Designing a minibinder against TnpV

The target was the TnpV protein from Actinomycetes, or possibly one domain of it.

Target sequence: MSINRYGLEARAYWKRWLPQRYAALPDPAAFFTALGEQVEQQAGDLWDQLVIKDTPPAEETHEQRVGRLGLLKAQAEHEVLAELVRLEPEPGMGVDDEDGLESDEQFEARMQRVAARTEWLAATADALIDGTTALDDLDDAELRHLLDYMTPSFLALLGTSVDDLRARGRHL

The starting binder had 70 residues: MPREPITFFELLILLIRAAKGKITEPDAKFLREHYTESDVLLLQFFKDGAGGSPAIKEAAKKILEIIDSQ

Modelled complex:
């Protein structure tokens, strides 16, 4: 089964805005093929629901009907893509990452660096939860990464808070 | 969509903790309150996909069961 246009769009979005999720995938081609099919199915189901609920004007022309059905399809696609594909960008996605001409080799090198940093941060967070690493042993860059990647509720699992991390760091 | 969605990084940490058998009740409560549908799809891919180790597959299954327990 080949990847559909939704899967291609999802892959492009995840490469750009969700590089840590992308880097963790064991088989990106299979994942985005399946995700694209899921988007297609859910968008089609939502479109059918929107069409059933739609009350067309009494004197709608054929051209107006086709246009309106297309609008409802675009709305269904937008809603499903927002839920399944266009997730909130990962922290650290700044304007210096806006080079749209990155080669495949450059992208893969960047993903390897992101994956290595992610693995290091994950090991550090696990050690903080277990108490085998102390917050006082973290430098400002490490403290910044906790602030960038973690929600306030998860920081509580680590035994800290946004305010505590900011008080520990010099430039947070 | 939860008010404060779990981040991918947080999900990965909890997946690792599940694989090590270290999930606590606070961990489980966090999962139930913060998961998203995108995370469910990712966990299902890890559970059912061809590329995962047995430990990661079992961890993904355990987290999905925790999410479904409410």
């Amino acid at each position: 089964m080949s990847i559909n246009r939704y899967g291609l769009e999802a892959r492009a979005y995840w490469k750009r805005w969700l590089p840590q999720r992308y880097a963790a995938l064991p088989d990106p081609a299979a994942f985005f093929t399946a995700l694209g099919e899921q988007v297609e199915q859910q968008a089609g189901d939502l479109w059918d629901q929107l069409v059933i609920k739609d009350t067309p004007p009494a004197e709608e022309t054929h051209e107006q009907r086709v246009g309106r059905l297309g609008l409802l399809k675009a709305q269904a696609e937008h809603e499903v893509l927002a839920e399944l594909v266009r997730l909130e960008p990962e922290p650290g996605m700044g304007v210096d990452d806006e080079d749209g001409l990155e080669s495949d080799e450059q992208f893969e090198a960047r993903m390897q660096r992101v994956a290595a940093r992610t693995e290091w941060l994950a090991a550090t967070a696990d050690a903080l939860i277990d108490g085998t690493t102390a917050l006082d042993d973290l430098d400002d860059a490490e403290l910044r990464h906790l602030l960038d990647y973690m929600t306030p509720s998860f920081l509580a699992l680590l035994g800290t808070s946004v305010d505590d991390l900011r008080a520990r760091g010099r430039h947070l | 969509m939860p008010r404060e969605p779990i981040t991918f990084f947080e999900l990965l940490i909890l997946l690792i903790r599940a694989a090590k058998g270290k999930i606590t009740e606070p961990d489980a409560k966090f999962l139930r309150e913060h998961y998203t549908e995108s995370d469910v799809l990712l966990l299902q891919f890890f559970k059912d996909g061809a590329g995962g180790s047995p430990a990661i597959k079992e961890a993904a299954k355990k987290i999905l069961e925790i999410i479904d327990s409410q």

The site was largely helical. It included the target's stretch from Thr118 to Asp130, the neighbouring segment from Tyr149 to Leu157, and a patch around Pro26, Phe31 and Leu84. All structures and binding effects here were predicted by computation, with no experimental measurement.

Every substitution was in the binder, and each variant was compared with the reference, the best design up to that point.

1. Leu41Ile changed a helix 3 residue with no steady target contact. Predicted affinity rose, making this the reference. Ile41 packed against target Leu84, as did binder Glu37, so the differently branched side chain probably fitted this hydrophobic patch better.

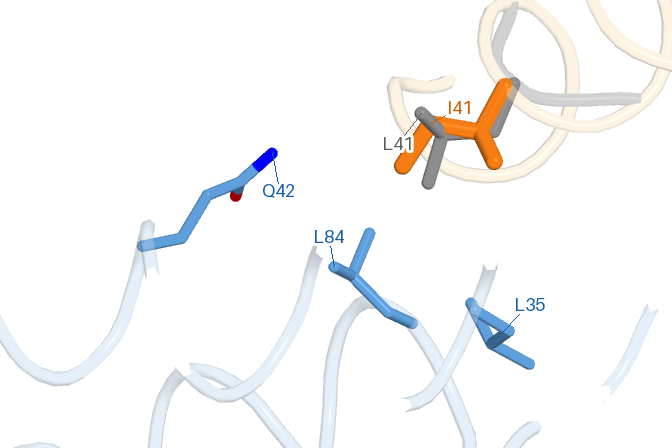
Leu41Ile near target Leu35, Gln42 and Leu84, with the old side chain gray, the new one orange and target residues blue. The close-ups each come from a single predicted structure, whose polar contacts are dashed; some don't hold up in repeat predictions, and the text doesn't count them.

2. Ile16Arg replaced a helix 1 residue that only grazed target Ala122. The substitution was expected to enhance affinity and was kept. Arg16 lay across target Ala122 and Ala123 and formed a salt bridge with Glu119. Binder Leu12 and Ser38 also gained contacts, so the benefit need not have come from the charge.

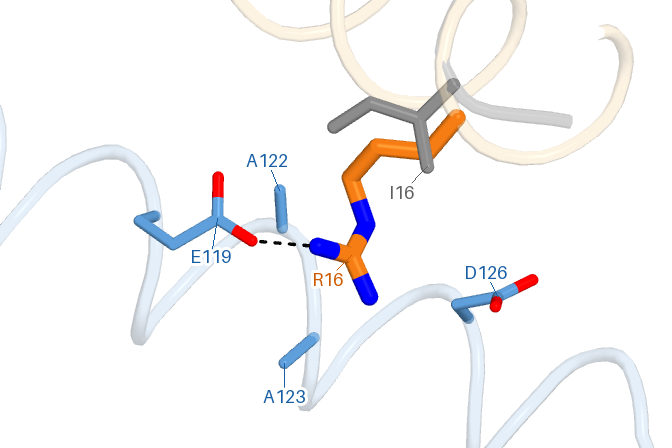
Ile16Arg with target Glu119, Ala122, Ala123 and Asp126.

3. Ile13Thr altered a helix 1 residue resting on target Ala122, Ala125 and Phe154. Predicted affinity hardly moved, and the reference stood. Threonine kept the latter two contacts and traded Ala122 for Asp126, suggesting that a smaller branched residue sufficed.

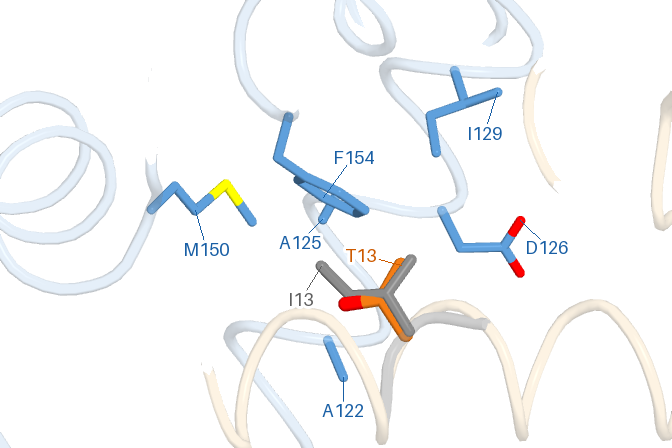
Ile13Thr with target Ala122, Ala125, Asp126 and Phe154.

4. Glu10Thr replaced a helix 1 glutamate that packed against target Met150, Thr151 and Phe154 and hydrogen-bonded to both the backbone and side chain of Thr151. Predicted affinity fell sharply. Thr10 retained only Phe154, and binder Thr7 lost its hydrogen bond to target Tyr149. The carboxylate had probably anchored this end of the helix.

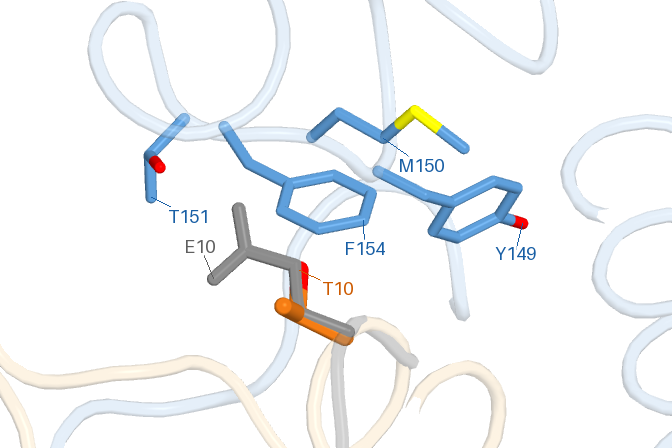
Glu10Thr with target Met150, Thr151 and Phe154.

5. Ser38Tyr, in helix 3, replaced a serine that touched target Leu84 and Leu87 and hydrogen-bonded to the Leu84 backbone. This was expected to reduce affinity. The binder shifted, Tyr38 met target Trp47, and binder Phe8 and Leu12 lost contacts. The ring apparently did not fit the serine's space.

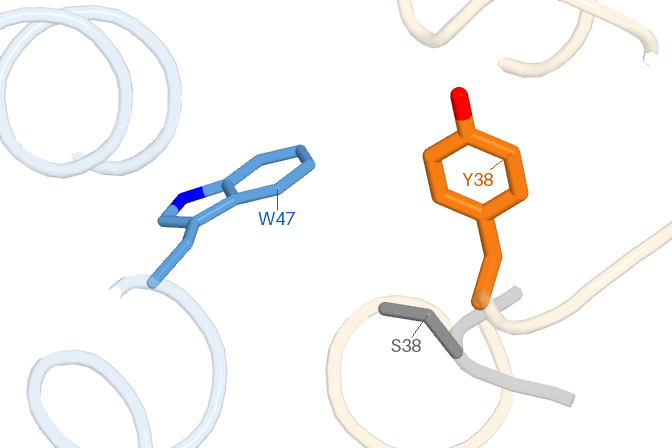
Ser38Tyr beside target Trp47, with the old binder laid onto the new pose.

6. Glu10Leu/Leu14Ile/Arg16Lys/Ser38Phe changed the residues contacting target Thr151, Phe154, Glu119 and Leu84, respectively. Predicted affinity fell steeply, and the binder could not be placed reliably. Losing the carboxylate and enlarging position 38 both echoed earlier setbacks, but no substitution could be blamed individually.

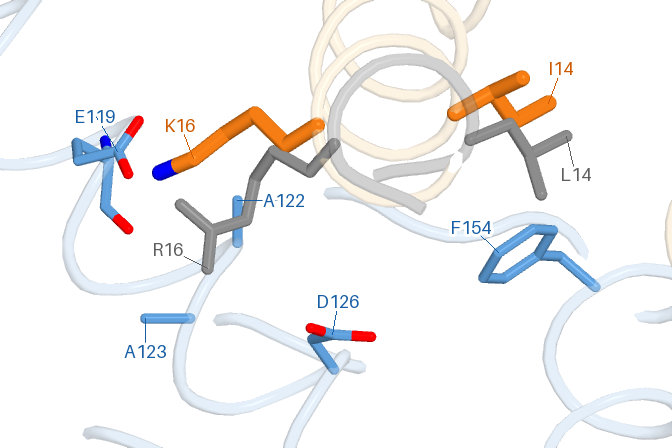
Arg16Lys and Leu14Ile with target Glu119, Asp126 and Phe154, the variant laid onto the earlier pose.

7. Glu10Tyr/Ile13Val/Glu37Ile/Gly51Leu again altered positions 10 and 13. It also replaced Glu37, which hydrogen-bonded to target Gln42 and sat near the like-charged Glu83, and loop residue Gly51, which brushed target Pro26. The combination was expected to reduce affinity greatly and gave no trustworthy complex. Loss of the Thr151 hydrogen bonds was one possible cause.

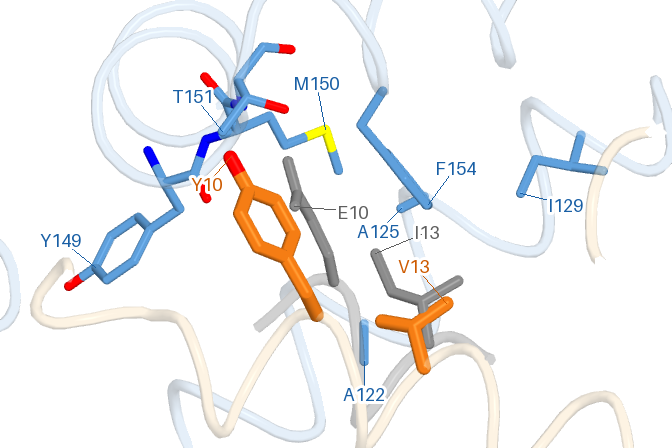
Glu10Tyr and Ile13Val with target Ala125, Thr151 and Phe154, the variant laid onto the earlier pose.

8. Glu10Asn/Leu14Asp/Asp27Glu/Ile41Leu changed the partners of target Thr151 and Phe154, a helix 2 residue skimming Leu157, and the isoleucine against Leu35 and Leu84. Predicted affinity fell heavily, leaving the binding arrangement uncertain. A charge beside the Phe154 ring may have been costly, but the variant also removed the position 10 carboxylate and undid the first gain.

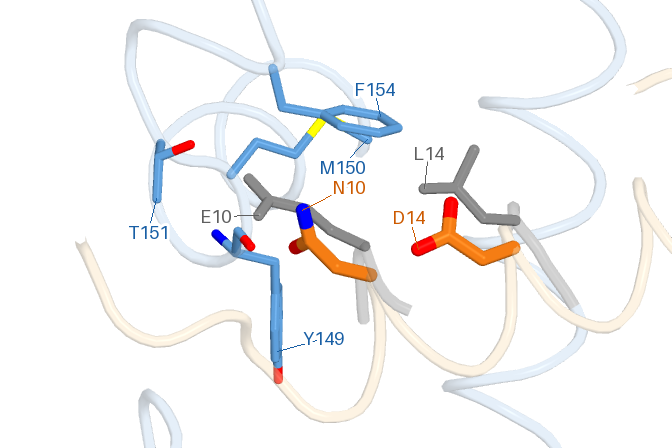
Glu10Asn and Leu14Asp with target Thr151 and Phe154, the variant laid onto the earlier pose.

9. Glu10Asp/Ile13Thr/Asp27Gln/Phe46Tyr revisited the partners of target Thr151, Ala125 and Leu157, and changed a helix 3 ring lying on target Ala24 and Pro26. Predicted affinity rose, and all four were carried forward. Asp10 preserved both hydrogen bonds to Thr151, consistent with a need for a carboxylate. Tyr46 added one to the Ala24 backbone, Thr13 held Ala125 and Phe154, and Gln27 remained peripheral. The credit could not be divided, although Ile13Thr alone had been neutral.

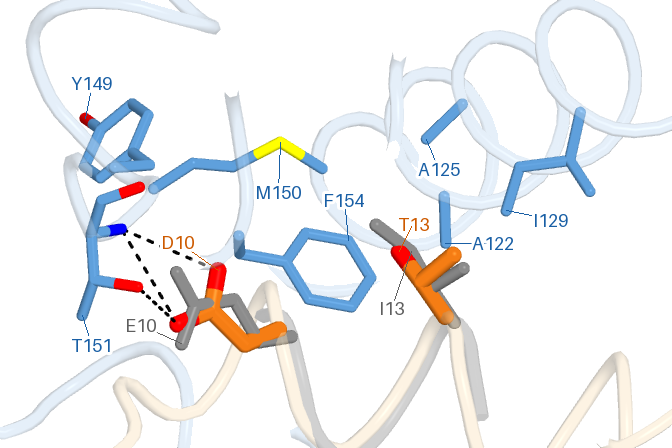
Glu10Asp and Ile13Thr with target Ala125, Thr151 and Phe154.

10. Phe45Val replaced a helix 3 ring spanning target Pro26, Asp27, Ala30 and Phe31. Predicted affinity fell. Valine reached only Ala30 and Phe31, so it was probably too small to cover this surface.

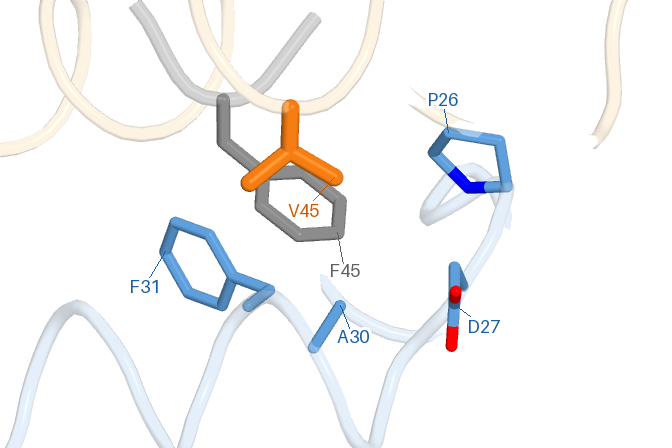
Phe45Val with target Pro26, Asp27, Ala30 and Phe31.

11. Gly51Lys changed a loop residue that had no lasting target contact in the reference. Predicted affinity was essentially unchanged, and the substitution was set aside. Lys51 touched target Asp27 without forming a salt bridge, an edge contact that seemed to add little.

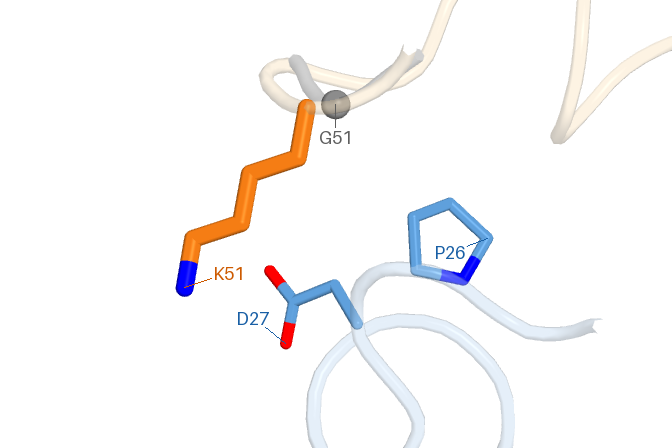
Gly51Lys near target Pro26 and Asp27.

12. Phe45Tyr added a hydroxyl to the ring over target Pro26 and Phe31. Affinity was expected to stay about level, so phenylalanine remained. Tyr45 packed on target Leu25, Pro26 and Phe31 and hydrogen-bonded to the Asp27 backbone. Ring coverage apparently mattered more than the extra bond.

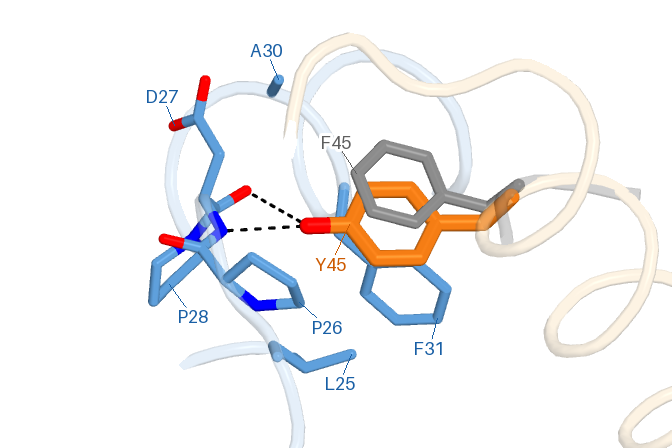
Phe45Tyr with target Leu25, Pro26, Asp27 and Phe31.

13. Arg16Ile restored the original residue in place of an arginine that by now formed salt bridges with target Glu119 and Asp126. Predicted affinity barely changed, and Arg16 stayed. Isoleucine packed on Ala122 and Asp126 with neither bridge. The arginine's earlier advantage may have depended on the surrounding sequence; the contacts did not explain the difference.

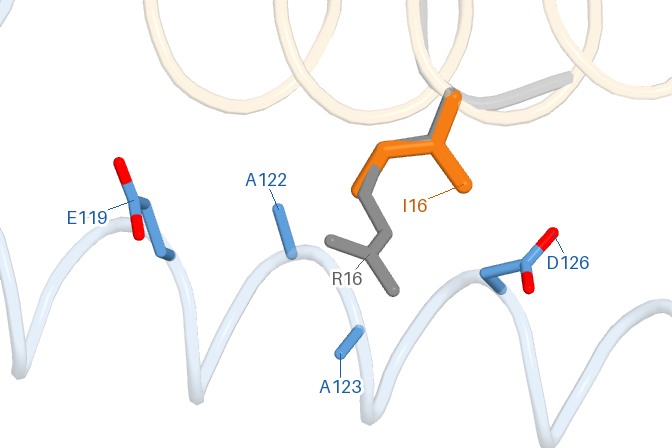
Arg16Ile with target Glu119, Ala122, Ala123 and Asp126.

14. Arg16Met replaced the same arginine, which also lay along target Ala122 and Ala123. Predicted affinity held steady, as did the reference. Methionine touched both alanines and both acidic residues, suggesting that packing could stand in for charge here.

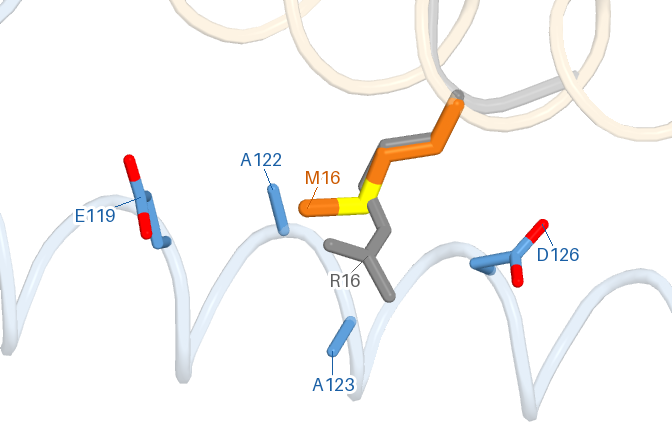
Arg16Met with target Glu119, Ala122, Ala123 and Asp126.

15. Phe9Ala removed a helix 1 ring that contacted target Leu121, Ala122, Tyr149 and Met150. The substitution was expected to enhance affinity and joined the reference. Ala9 kept only Tyr149 and Met150, while binder Leu12 reached target Glu119 and binder Tyr46 lost its hydrogen bond. The contacts offered no clear explanation, though the ring may have crowded the helix.

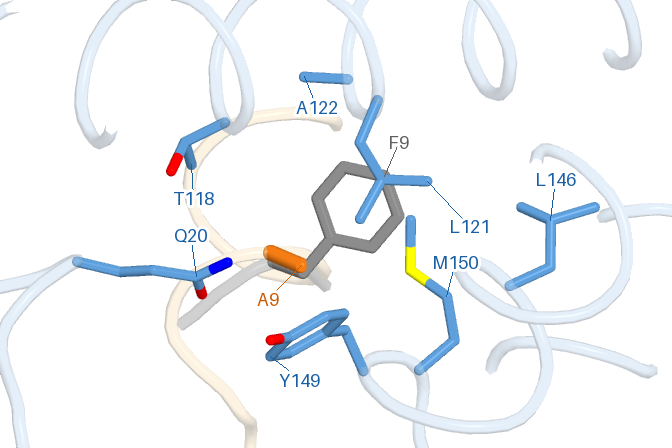
Phe9Ala with target Leu121, Ala122, Tyr149 and Met150.

16. Ser38Ile replaced the serine beside target Leu84 and Leu87. Predicted affinity fell markedly. The binder moved, Ile38 found no stable partner, and binder Asp39 lost its salt bridge to target Arg21. Since the serine's hydrogen bond had vanished in several neutral variants, added bulk was the likelier cause.

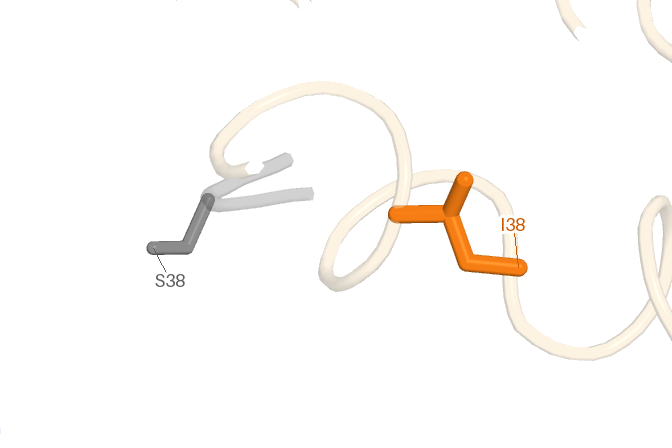
Ser38Ile, with the old binder laid onto the new pose.

The best design was variant 15, carrying Phe9Ala/Glu10Asp/Ile13Thr/Ile16Arg/Asp27Gln/Leu41Ile/Phe46Tyr. Its interface was modelled with confidence, and its predicted affinity was far above that of the start.

Final sequence: MPREPITFADLLTLLRRAAKGKITEPQAKFLREHYTESDVILLQFYKDGAGGSPAIKEAAKKILEIIDSQ

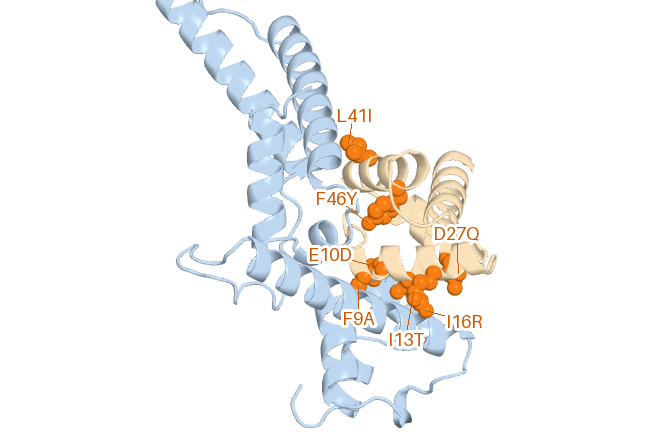
The final complex, with the target pale blue, the binder pale orange and side chains differing from the start as orange spheres.

What, then, did this target want? On binder helix 1, the predictions favored a carboxylate at position 10 hydrogen-bonding to target Thr151, alanine over phenylalanine at 9, and either isoleucine or threonine at 13. Binder Arg17, Lys20 and Lys22 paired with target Asp126 or Asp130, and binder Phe30 lay against target Phe154, although none was varied. Position 16 ultimately accepted arginine, methionine or isoleucine.

On helix 3, the predictions favored a small serine at 38 and isoleucine at 41, both against target Leu84, and an aromatic ring at 45 over target Pro26 and Phe31. They argued against removing the carboxylate at 10, adding bulk at 38, or shrinking the ring at 45.